Designing a minibinder against a bacterial DUF6933 domain

The binder covers a patch of the DUF6933 domain-containing protein made of helices and neighbouring loops, where hydrophobic side chains lie among charged ones. All complexes here are computer models, and the binding outcomes drawn from them are predictions, not measurements.

Target sequence: MQLIRCTKKLQKEIGLKNDALVQPDPTPSLLGSWHANLIIIGQSRCVLFVNDKTLFNFLIPDVPKEQFCQLDRLFRDFLQCILAEEGFDTTTTDKILQEYAEIGFANTNSKSVLGSMNDLAQHYKYHIEDAGGVHSYMIPQIVHDLNRMPMSAIAACYPIDALRELYKA

Starting binder, 86 residues: MKKPTVTLRIEDEGDSLRVTGRVEEEGREREASALLPKSKIPEDLLEDIISGAVSVKNAYYALRAIFREELREFEKLGGKLVEAER

This is the structural model for those sequences.
Amino acid sequence: MQLIRCTKKLQKEIGLKNDALVQPDPTPSLLGSWHANLIIIGQSRCVLFVNDKTLFNFLIPDVPKEQFCQLDRLFRDFLQCILAEEGFDTTTTDKILQEYAEIGFANTNSKSVLGSMNDLAQHYKYHIEDAGGVHSYMIPQIVHDLNRMPMSAIAACYPIDALRELYKA
Amino acid sequence: MKKPTVTLRIEDEGDSLRVTGRVEEEGREREASALLPKSKIPEDLLEDIISGAVSVKNAYYALRAIFREELREFEKLGGKLVEAER
Repeated sequence: MQLIRCTKKLQKEIGLKNDALVQPDPTPSLLGSWHANLIIIGQSRCVLFVNDKTLFNFLIPDVPKEQFCQLDRLFRDFLQCILAEEGFDTTTTDKILQEYAEIGFANTNSKSVLGSMNDLAQHYKYHIEDAGGVHSYMIPQIVHDLNRMPMSAIAACYPIDALRELYKA
Repeated sequence: MKKPTVTLRIEDEGDSLRVTGRVEEEGREREASALLPKSKIPEDLLEDIISGAVSVKNAYYALRAIFREELREFEKLGGKLVEAER
């Protein structure tokens, strides 16, 4: 079981109670847990995901309120598409998605990842608003570009480079 | 000016999915359509789309990461996207 560590805003939107939150058990994993936050753009609810190890990130635009109970499914669906766009082959993509076959939701636990996530959230909000809002066709390009932004919290230059380093052939 | 609503539909056409966006404004209809080969769609997402486990709108947003050029023509419809029943 892999963890998505949700901010309090996101936990409230999903409808998570404290007794539904998972205590982390160590599961050997290459990519590991993610942090997630609710980002309001205009009147639309978006969800930003940031990987703890690599700061690889993506945003799901305009999630209807009734779909938050399936956020784990949305996470996997969007992650699959973004990995395919980044040129990962099916063998590597399948290996990555096996880590997330079962997802638990947990509290946040890292000031560093939260700080990086807050910085990314400001960039996503700015660029999405500049592109005309959450329905803009530019959002996949914004995700692509923000994984090519230097992040001082990781050893590689860009989040995409950190991700590729984990799965180098 | 208020943007018209784009109604989305995804249809299974054998080896491909057809995504259709339709706008009705002032008694006129406009439509855009794209044919997305299933071979380029990740298997688990394809299963979620066919089963209805993912909403049509969110499926469309996810597919735009892979099919940017094929789905870019939907912007010309100029409306607010909305889900439609399959």

Each variant is built on the incumbent, the best design so far, and compared with it. Edited residues belong to the binder, and the residues they touch belong to the target.

The first variant is Asp44Asn/Ala62Asn/Ala65Glu/Glu75Gln. Asp44 grazes target Asp77 and Gln80, the alanines rest on Phe78 and Cys81 respectively, and Glu75 lies against Tyr137. Predicted binding is much weaker, with no reliable placement of the binder. Larger polar groups may suit the hydrophobic surface under the alanines poorly.

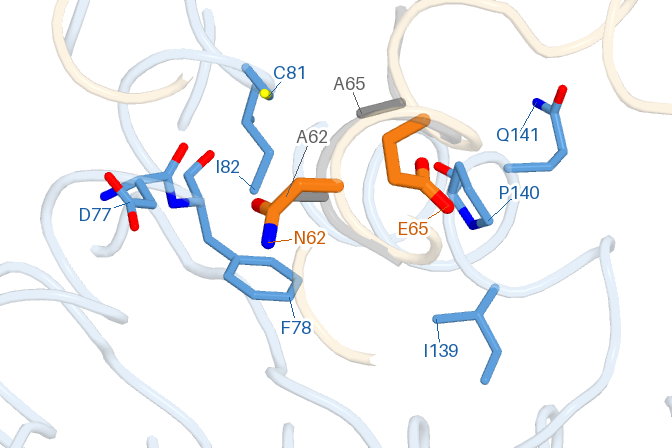
Ala62Asn/Ala65Glu overlaid on the earlier pose near Phe78 and Cys81, with old side chains gray, new ones orange and target residues blue. Dashes in these pictures mark polar contacts in a single prediction; the discussion ignores those that don't recur across predictions.

Pro42Gly/Leu63Tyr/Arg64Ala/Ala65Arg follows. Pro42 touches target Gln80 and Cys81, Leu63 and Ala65 also reach Cys81, and Arg64 hydrogen-bonds to the backbone of His135 and Ser136. The modelled interaction gets far weaker and its geometry is uncertain. Alanine cannot supply those bonds, and arginine may crowd position 65.

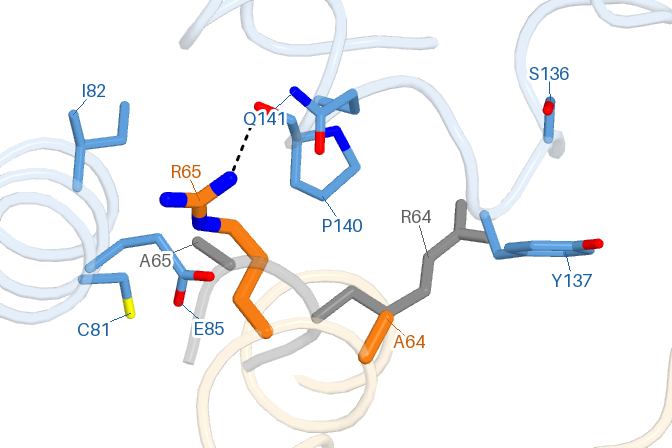
Ala65Arg/Arg64Ala near target Cys81, Glu85 and Ser136.

Ala62Phe/Arg64His/Ile66Tyr/Glu75Trp puts rings in place of side chains that meet target Phe78, the His135–Ser136 backbone, Cys81 and Ala84, and Tyr137, respectively. This is a much poorer predicted binder, without a dependable pose. The combined bulk may not fit, though no single ring can be blamed.

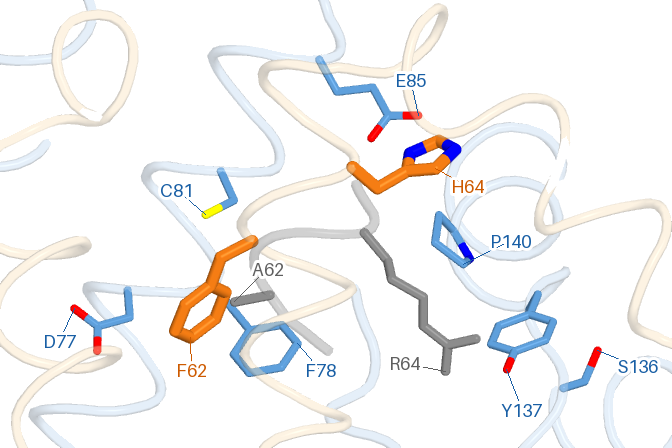
Arg64His/Ala62Phe near target Phe78 and Ser136.

In Asp48Lys/Ala53Asn/Ser55Asn/Glu75Leu, the old Asp48 forms a salt bridge with target Arg73, which Ala53 also touches. Ser55 meets Gln67, and Glu75 meets Tyr137. Predicted affinity is far lower and no clear pose emerges. Lysine would face a like charge in Arg73, a plausible cause.

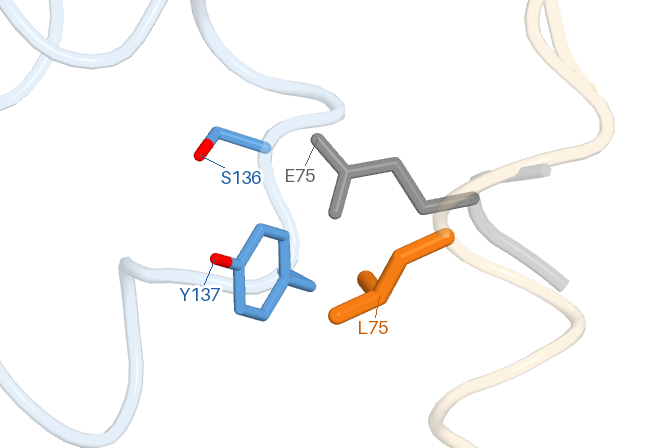
Glu75Leu overlaid on the earlier pose beside target Tyr137.

Lys57Ala/Arg68Phe alters two basic residues on adjacent binder helices. Lys57 pairs with target Asp62, while Arg68 pairs with Glu85 and hydrogen-bonds to Gln141 and the Pro140 backbone. The change is predicted to be very harmful, leaving the docking unresolved. Neither replacement can form a salt bridge, which may be why.

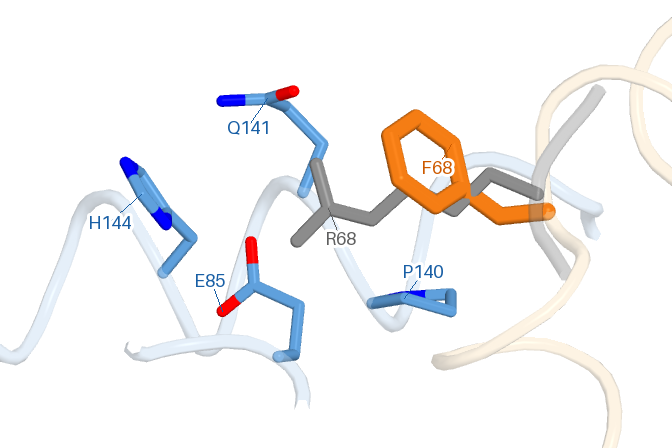
Arg68Phe overlaid on the earlier pose near target Glu85, Pro140 and Gln141.

Next comes Leu45Val/Asn58Asp/Arg72Gln/Leu81Val. Leu45 rests against target Asp77 and Asn58 against Leu74, while Arg72 and Leu81 only brush Tyr137 and His135. Predicted binding is far weaker, with no trustworthy pose. Aspartate at 58 would put a charge against a hydrophobic side chain, which could be costly.

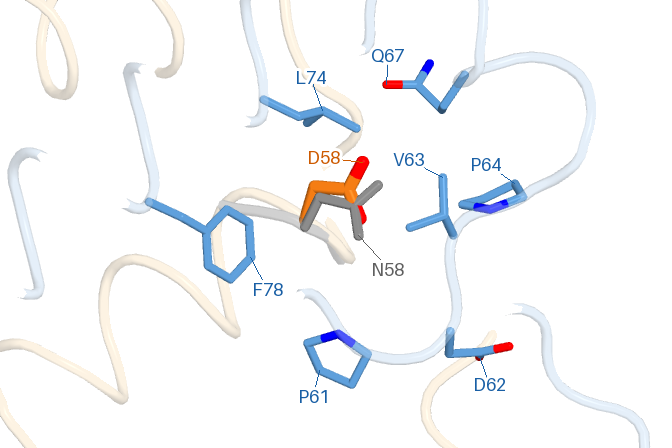
Asn58Asp overlaid on the earlier pose near target Pro61, Asp62 and Leu74.

Tyr61Phe/Glu75Asp removes a hydroxyl and shortens an acid. Binder Tyr61 sits against target Pro61 and Phe78 and hydrogen-bonds to His135, and Glu75 touches Tyr137. The modelled interaction gets much weaker, and the binder finds no settled position. Either the lost hydroxyl or the shorter reach could be responsible.

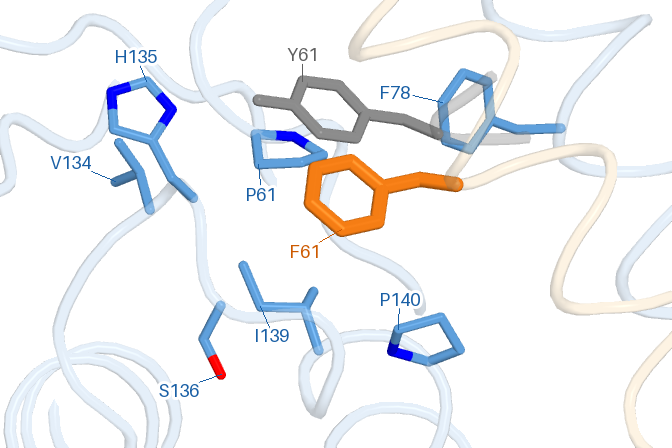
Tyr61Phe among target Pro61, Phe78 and His135.

Asp44Asn/Ala62Leu/Arg72Lys/Leu81Val changes the alanine on target Phe78 and three residues in light contact with Asp77 and Gln80, Tyr137, and His135. Predicted affinity is lower. Leu62 reaches Asp77, Phe78 and Cys81, but the pose shifts, and binder Pro42, Ala53 and Asn58 lose their contacts with Cys81, Arg73 and Leu74. Leucine may act as a wedge, consistent with the earlier variants that enlarge Ala62.

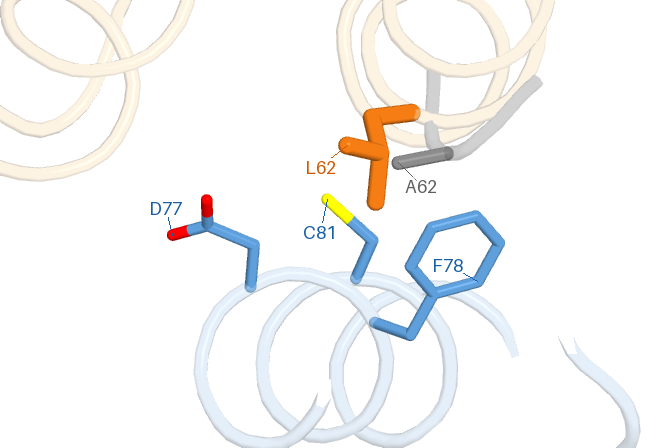
Ala62Leu against target Asp77, Phe78 and Cys81.

With Asp44Asn/Asp48Gln/Val54Ser/Glu75Asp, the contacts in question are Asp48's bridge to target Arg73, Glu75's packing on Tyr137, and the light touches of Asp44 and Val54 around Asp77. The result is a far poorer predicted binder with no credible pose. Neutralising Asp48 may contribute, as may making position 54 polar beside Leu74.

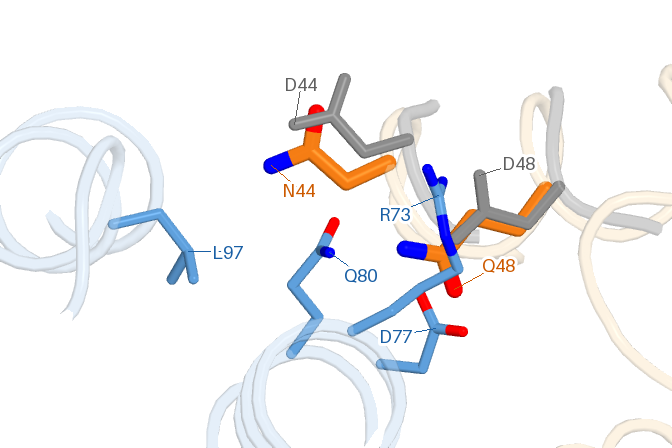
Asp48Gln/Asp44Asn overlaid on the earlier pose near target Arg73, Asp77 and Gln80.

Asp44Ser/Leu46Val involves two residues of the binder's first helix. Asp44 skims target Asp77 and Gln80, and Leu46 has no lasting target contact. Predicted binding is much weaker and the pose is undetermined. The contacts do not explain this, though valine is a poorer helix former than leucine.

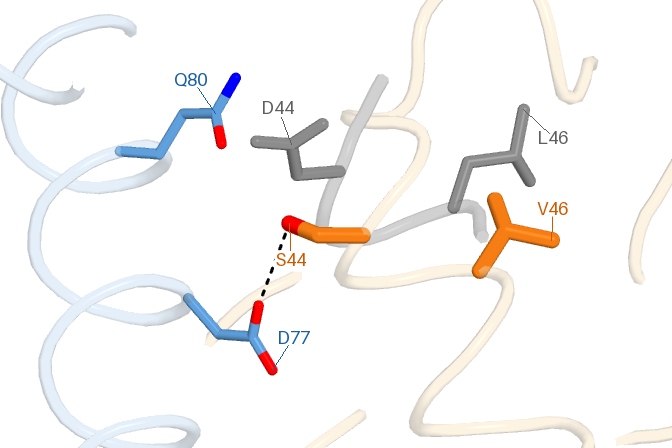
Asp44Ser/Leu46Val near target Asp77 and Gln80.

Pro42Ala/Glu43Met/Asp44Met/Arg72Met replaces the proline on target Gln80 and Cys81, two acids that graze Gln80, and an arginine that grazes Tyr137. The set is predicted to be very harmful, and no reliable complex forms. Proline's rigidity may help position the first helix, which would also fit the variant containing Pro42Gly.

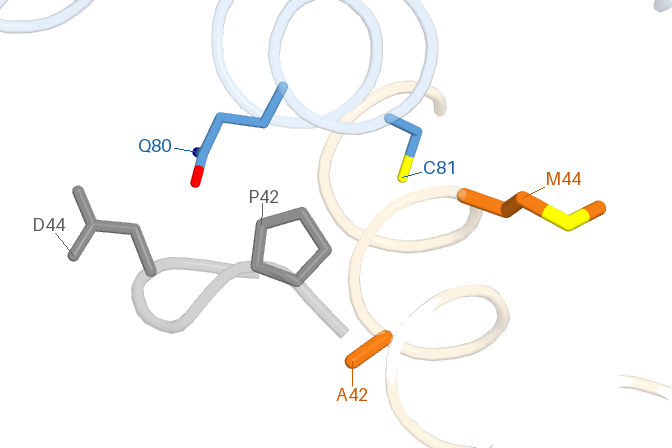
Pro42Ala/Asp44Met overlaid on the earlier pose near target Gln80 and Cys81.

In Glu43Arg/Leu45Gln/Glu75Asp/Lys80Glu, two charges are reversed at residues that lightly touch target Gln80 and His135. Leu45 and Glu75 lie against Asp77 and Tyr137. The modelled interaction gets far weaker, with no convincing placement. Losing leucine's hydrophobic bulk is one possible reason among several.

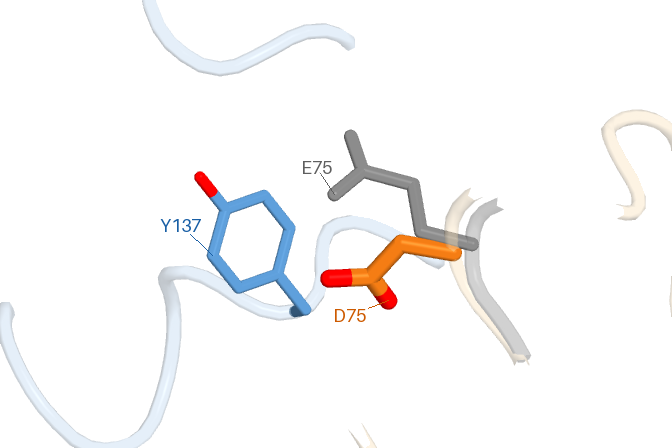
Glu75Asp overlaid on the earlier pose beside target Tyr137.

Asp48Ser/Ser55Thr changes the salt-bridge partner of target Arg73 and the loop residue touching Gln67. Predicted affinity is much lower and the pose is uncertain. The missing negative charge is the likelier cause, since threonine adds only a methyl group.

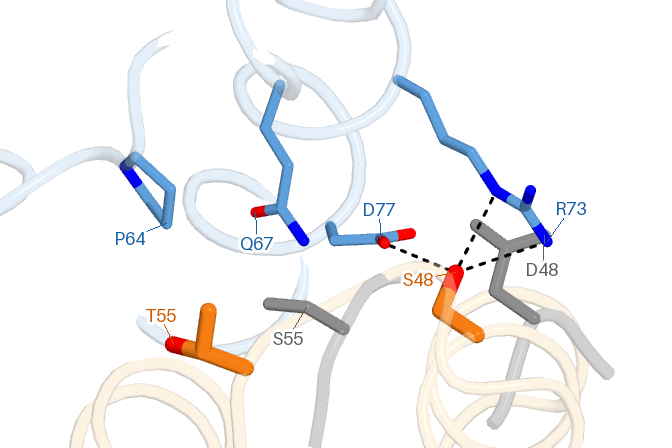
Asp48Ser/Ser55Thr near target Arg73 and Gln67.

Leu45Ala/Leu63Arg/Arg72Gln/Glu75Asp covers the leucines at target Asp77 and, marginally, Cys81, plus two residues at Tyr137. Predicted binding is far weaker, again without a dependable pose. Replacing both leucines might disturb the packing of the binder's own helices.

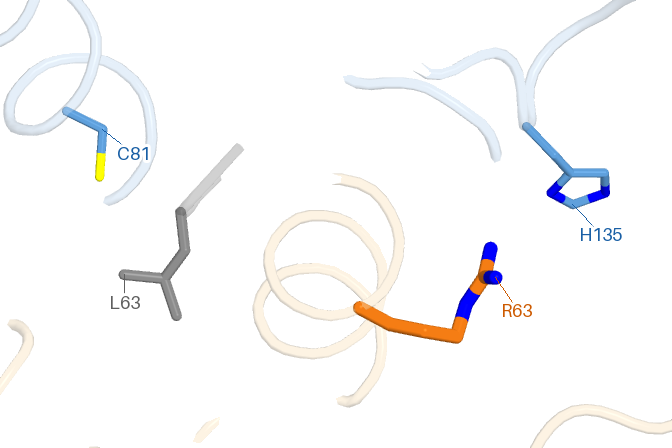
Leu63Arg overlaid on the earlier pose near target Cys81 and His135.

Val54Ile/Tyr60Phe edits a loop valine that just reaches target Leu74 and Asp77, and a helix tyrosine with no persistent target contact. The modelled interaction gets stronger, and this variant replaces the starting design as incumbent. Ile54 now packs against Leu74 and Asp77, while binder Phe60 and the unedited Phe74 both meet Tyr137. Closer hydrophobic contact at both sites probably helps, but the two edits' shares cannot be separated.

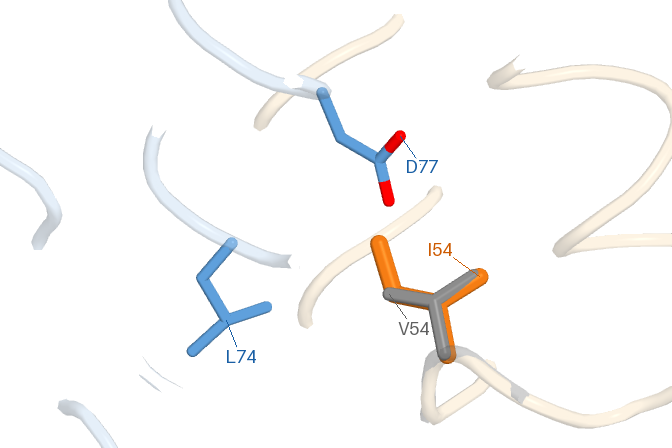
Val54Ile beside target Leu74 and Asp77.

On that background comes Asp48Glu/Lys57His/Leu63Ile/Leu81Glu. Asp48 and Lys57 bridge to target Arg73 and Asp62, Leu63 brushes Cys81, and Leu81 brushes His135 and Tyr137. It is a much poorer predicted binder. Glu48 keeps its bridge but no longer packs on Arg73, and His57 and Glu81 make no stable target contact. The unedited Arg68 also loses its bond to the Pro140 backbone. Losing the Asp62 bridge is a likely contributor, and it seems that keeping the charge at 48 is not enough.

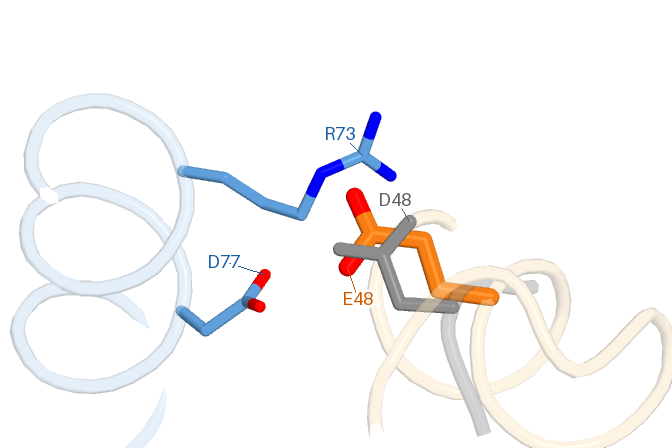
Asp48Glu near target Arg73 and Asp77.

Leu63Phe/Arg64Glu alters the leucine grazing target Cys81 and the arginine that bonds to the His135–Ser136 backbone and lies against Tyr137. Predicted affinity is far lower, with no well-defined pose. Glutamate cannot donate hydrogen bonds to backbone carbonyls, and phenylalanine may crowd the binder's helices.

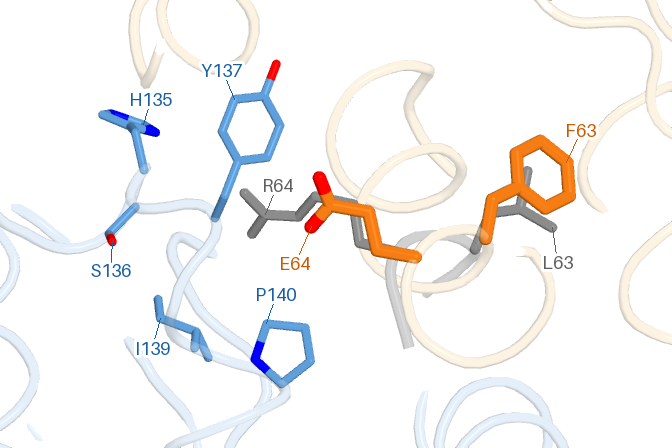
Arg64Glu/Leu63Phe near target His135, Ser136 and Tyr137.

In Asp44Thr/Ile50Leu/Ser55Thr/Ile66Tyr, the incumbent's Asp44 rests on target Gln80, Ser55 on Gln67, and Ile66 on Cys81 and Ala84, while Ile50 has no regular contact. The combination is predicted to be helpful and becomes the incumbent. Tyr66 keeps the packing and adds a hydrogen bond to the Cys81 backbone, Thr55 meets Pro64, Thr44 makes only light contact, and Leu50 makes none that lasts. Binder Gly52 and Lys57 gain hydrogen bonds to Gln67 and His135, although a few packing contacts go, including Ile54's with Asp77. The new bonds may explain the gain, but no edit is isolated. Ile66Tyr and Ser55Thr each appear in an earlier, much weaker predicted binder, which suggests that their companion edits did the harm there.

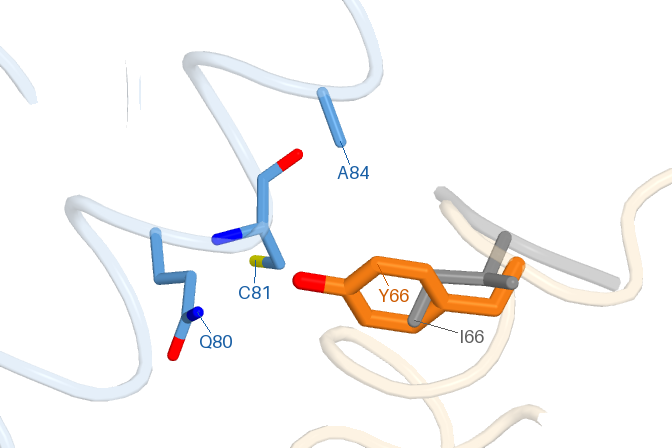
Ile66Tyr near target Cys81 and Ala84, with the old binder overlaid on the new pose.

This variant is the best overall, carrying Asp44Thr/Ile50Leu/Val54Ile/Ser55Thr/Tyr60Phe/Ile66Tyr. Its predicted binding is far stronger than the starting design's, and its interface is modelled with confidence.

Final binder: MKKPTVTLRIEDEGDSLRVTGRVEEEGREREASALLPKSKIPETLLEDILSGAITVKNAFYALRAYFREELREFEKLGGKLVEAER

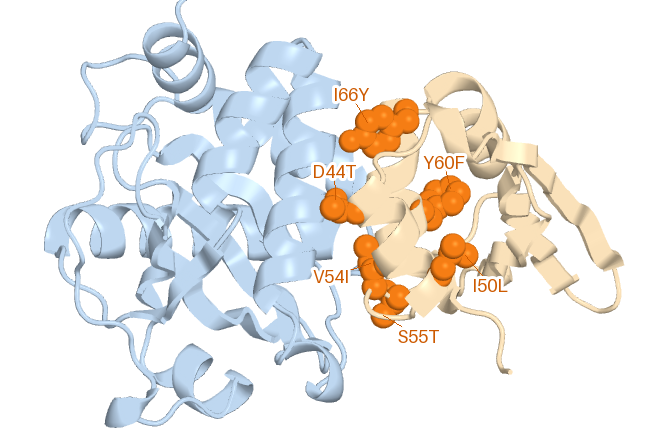
The final complex, with the target pale blue, the binder pale orange and side chains that differ from the start as orange spheres.

The predictions favor a binder whose second helix fits closely over target Phe78 and Cys81, with small alanines at 62 and 65. They favor Tyr61 against target Pro61 and Phe78, and Tyr66 where it can both pack and hydrogen-bond at Cys81. Hydrophobic Ile54 suits target Leu74, and Phe60 suits Tyr137. The favored polar anchors are Asp48 for target Arg73, Lys57 for Asp62, and Arg64 for the backbone around Tyr137.

They argue against enlarging the two alanines, removing either anchoring salt bridge, or replacing Arg64. Binder Pro42, Leu45, Leu63 and Glu75 also look best left alone, since every variant changing them has much weaker predicted binding. Because edits always come in groups, these preferences remain inferences about individual positions.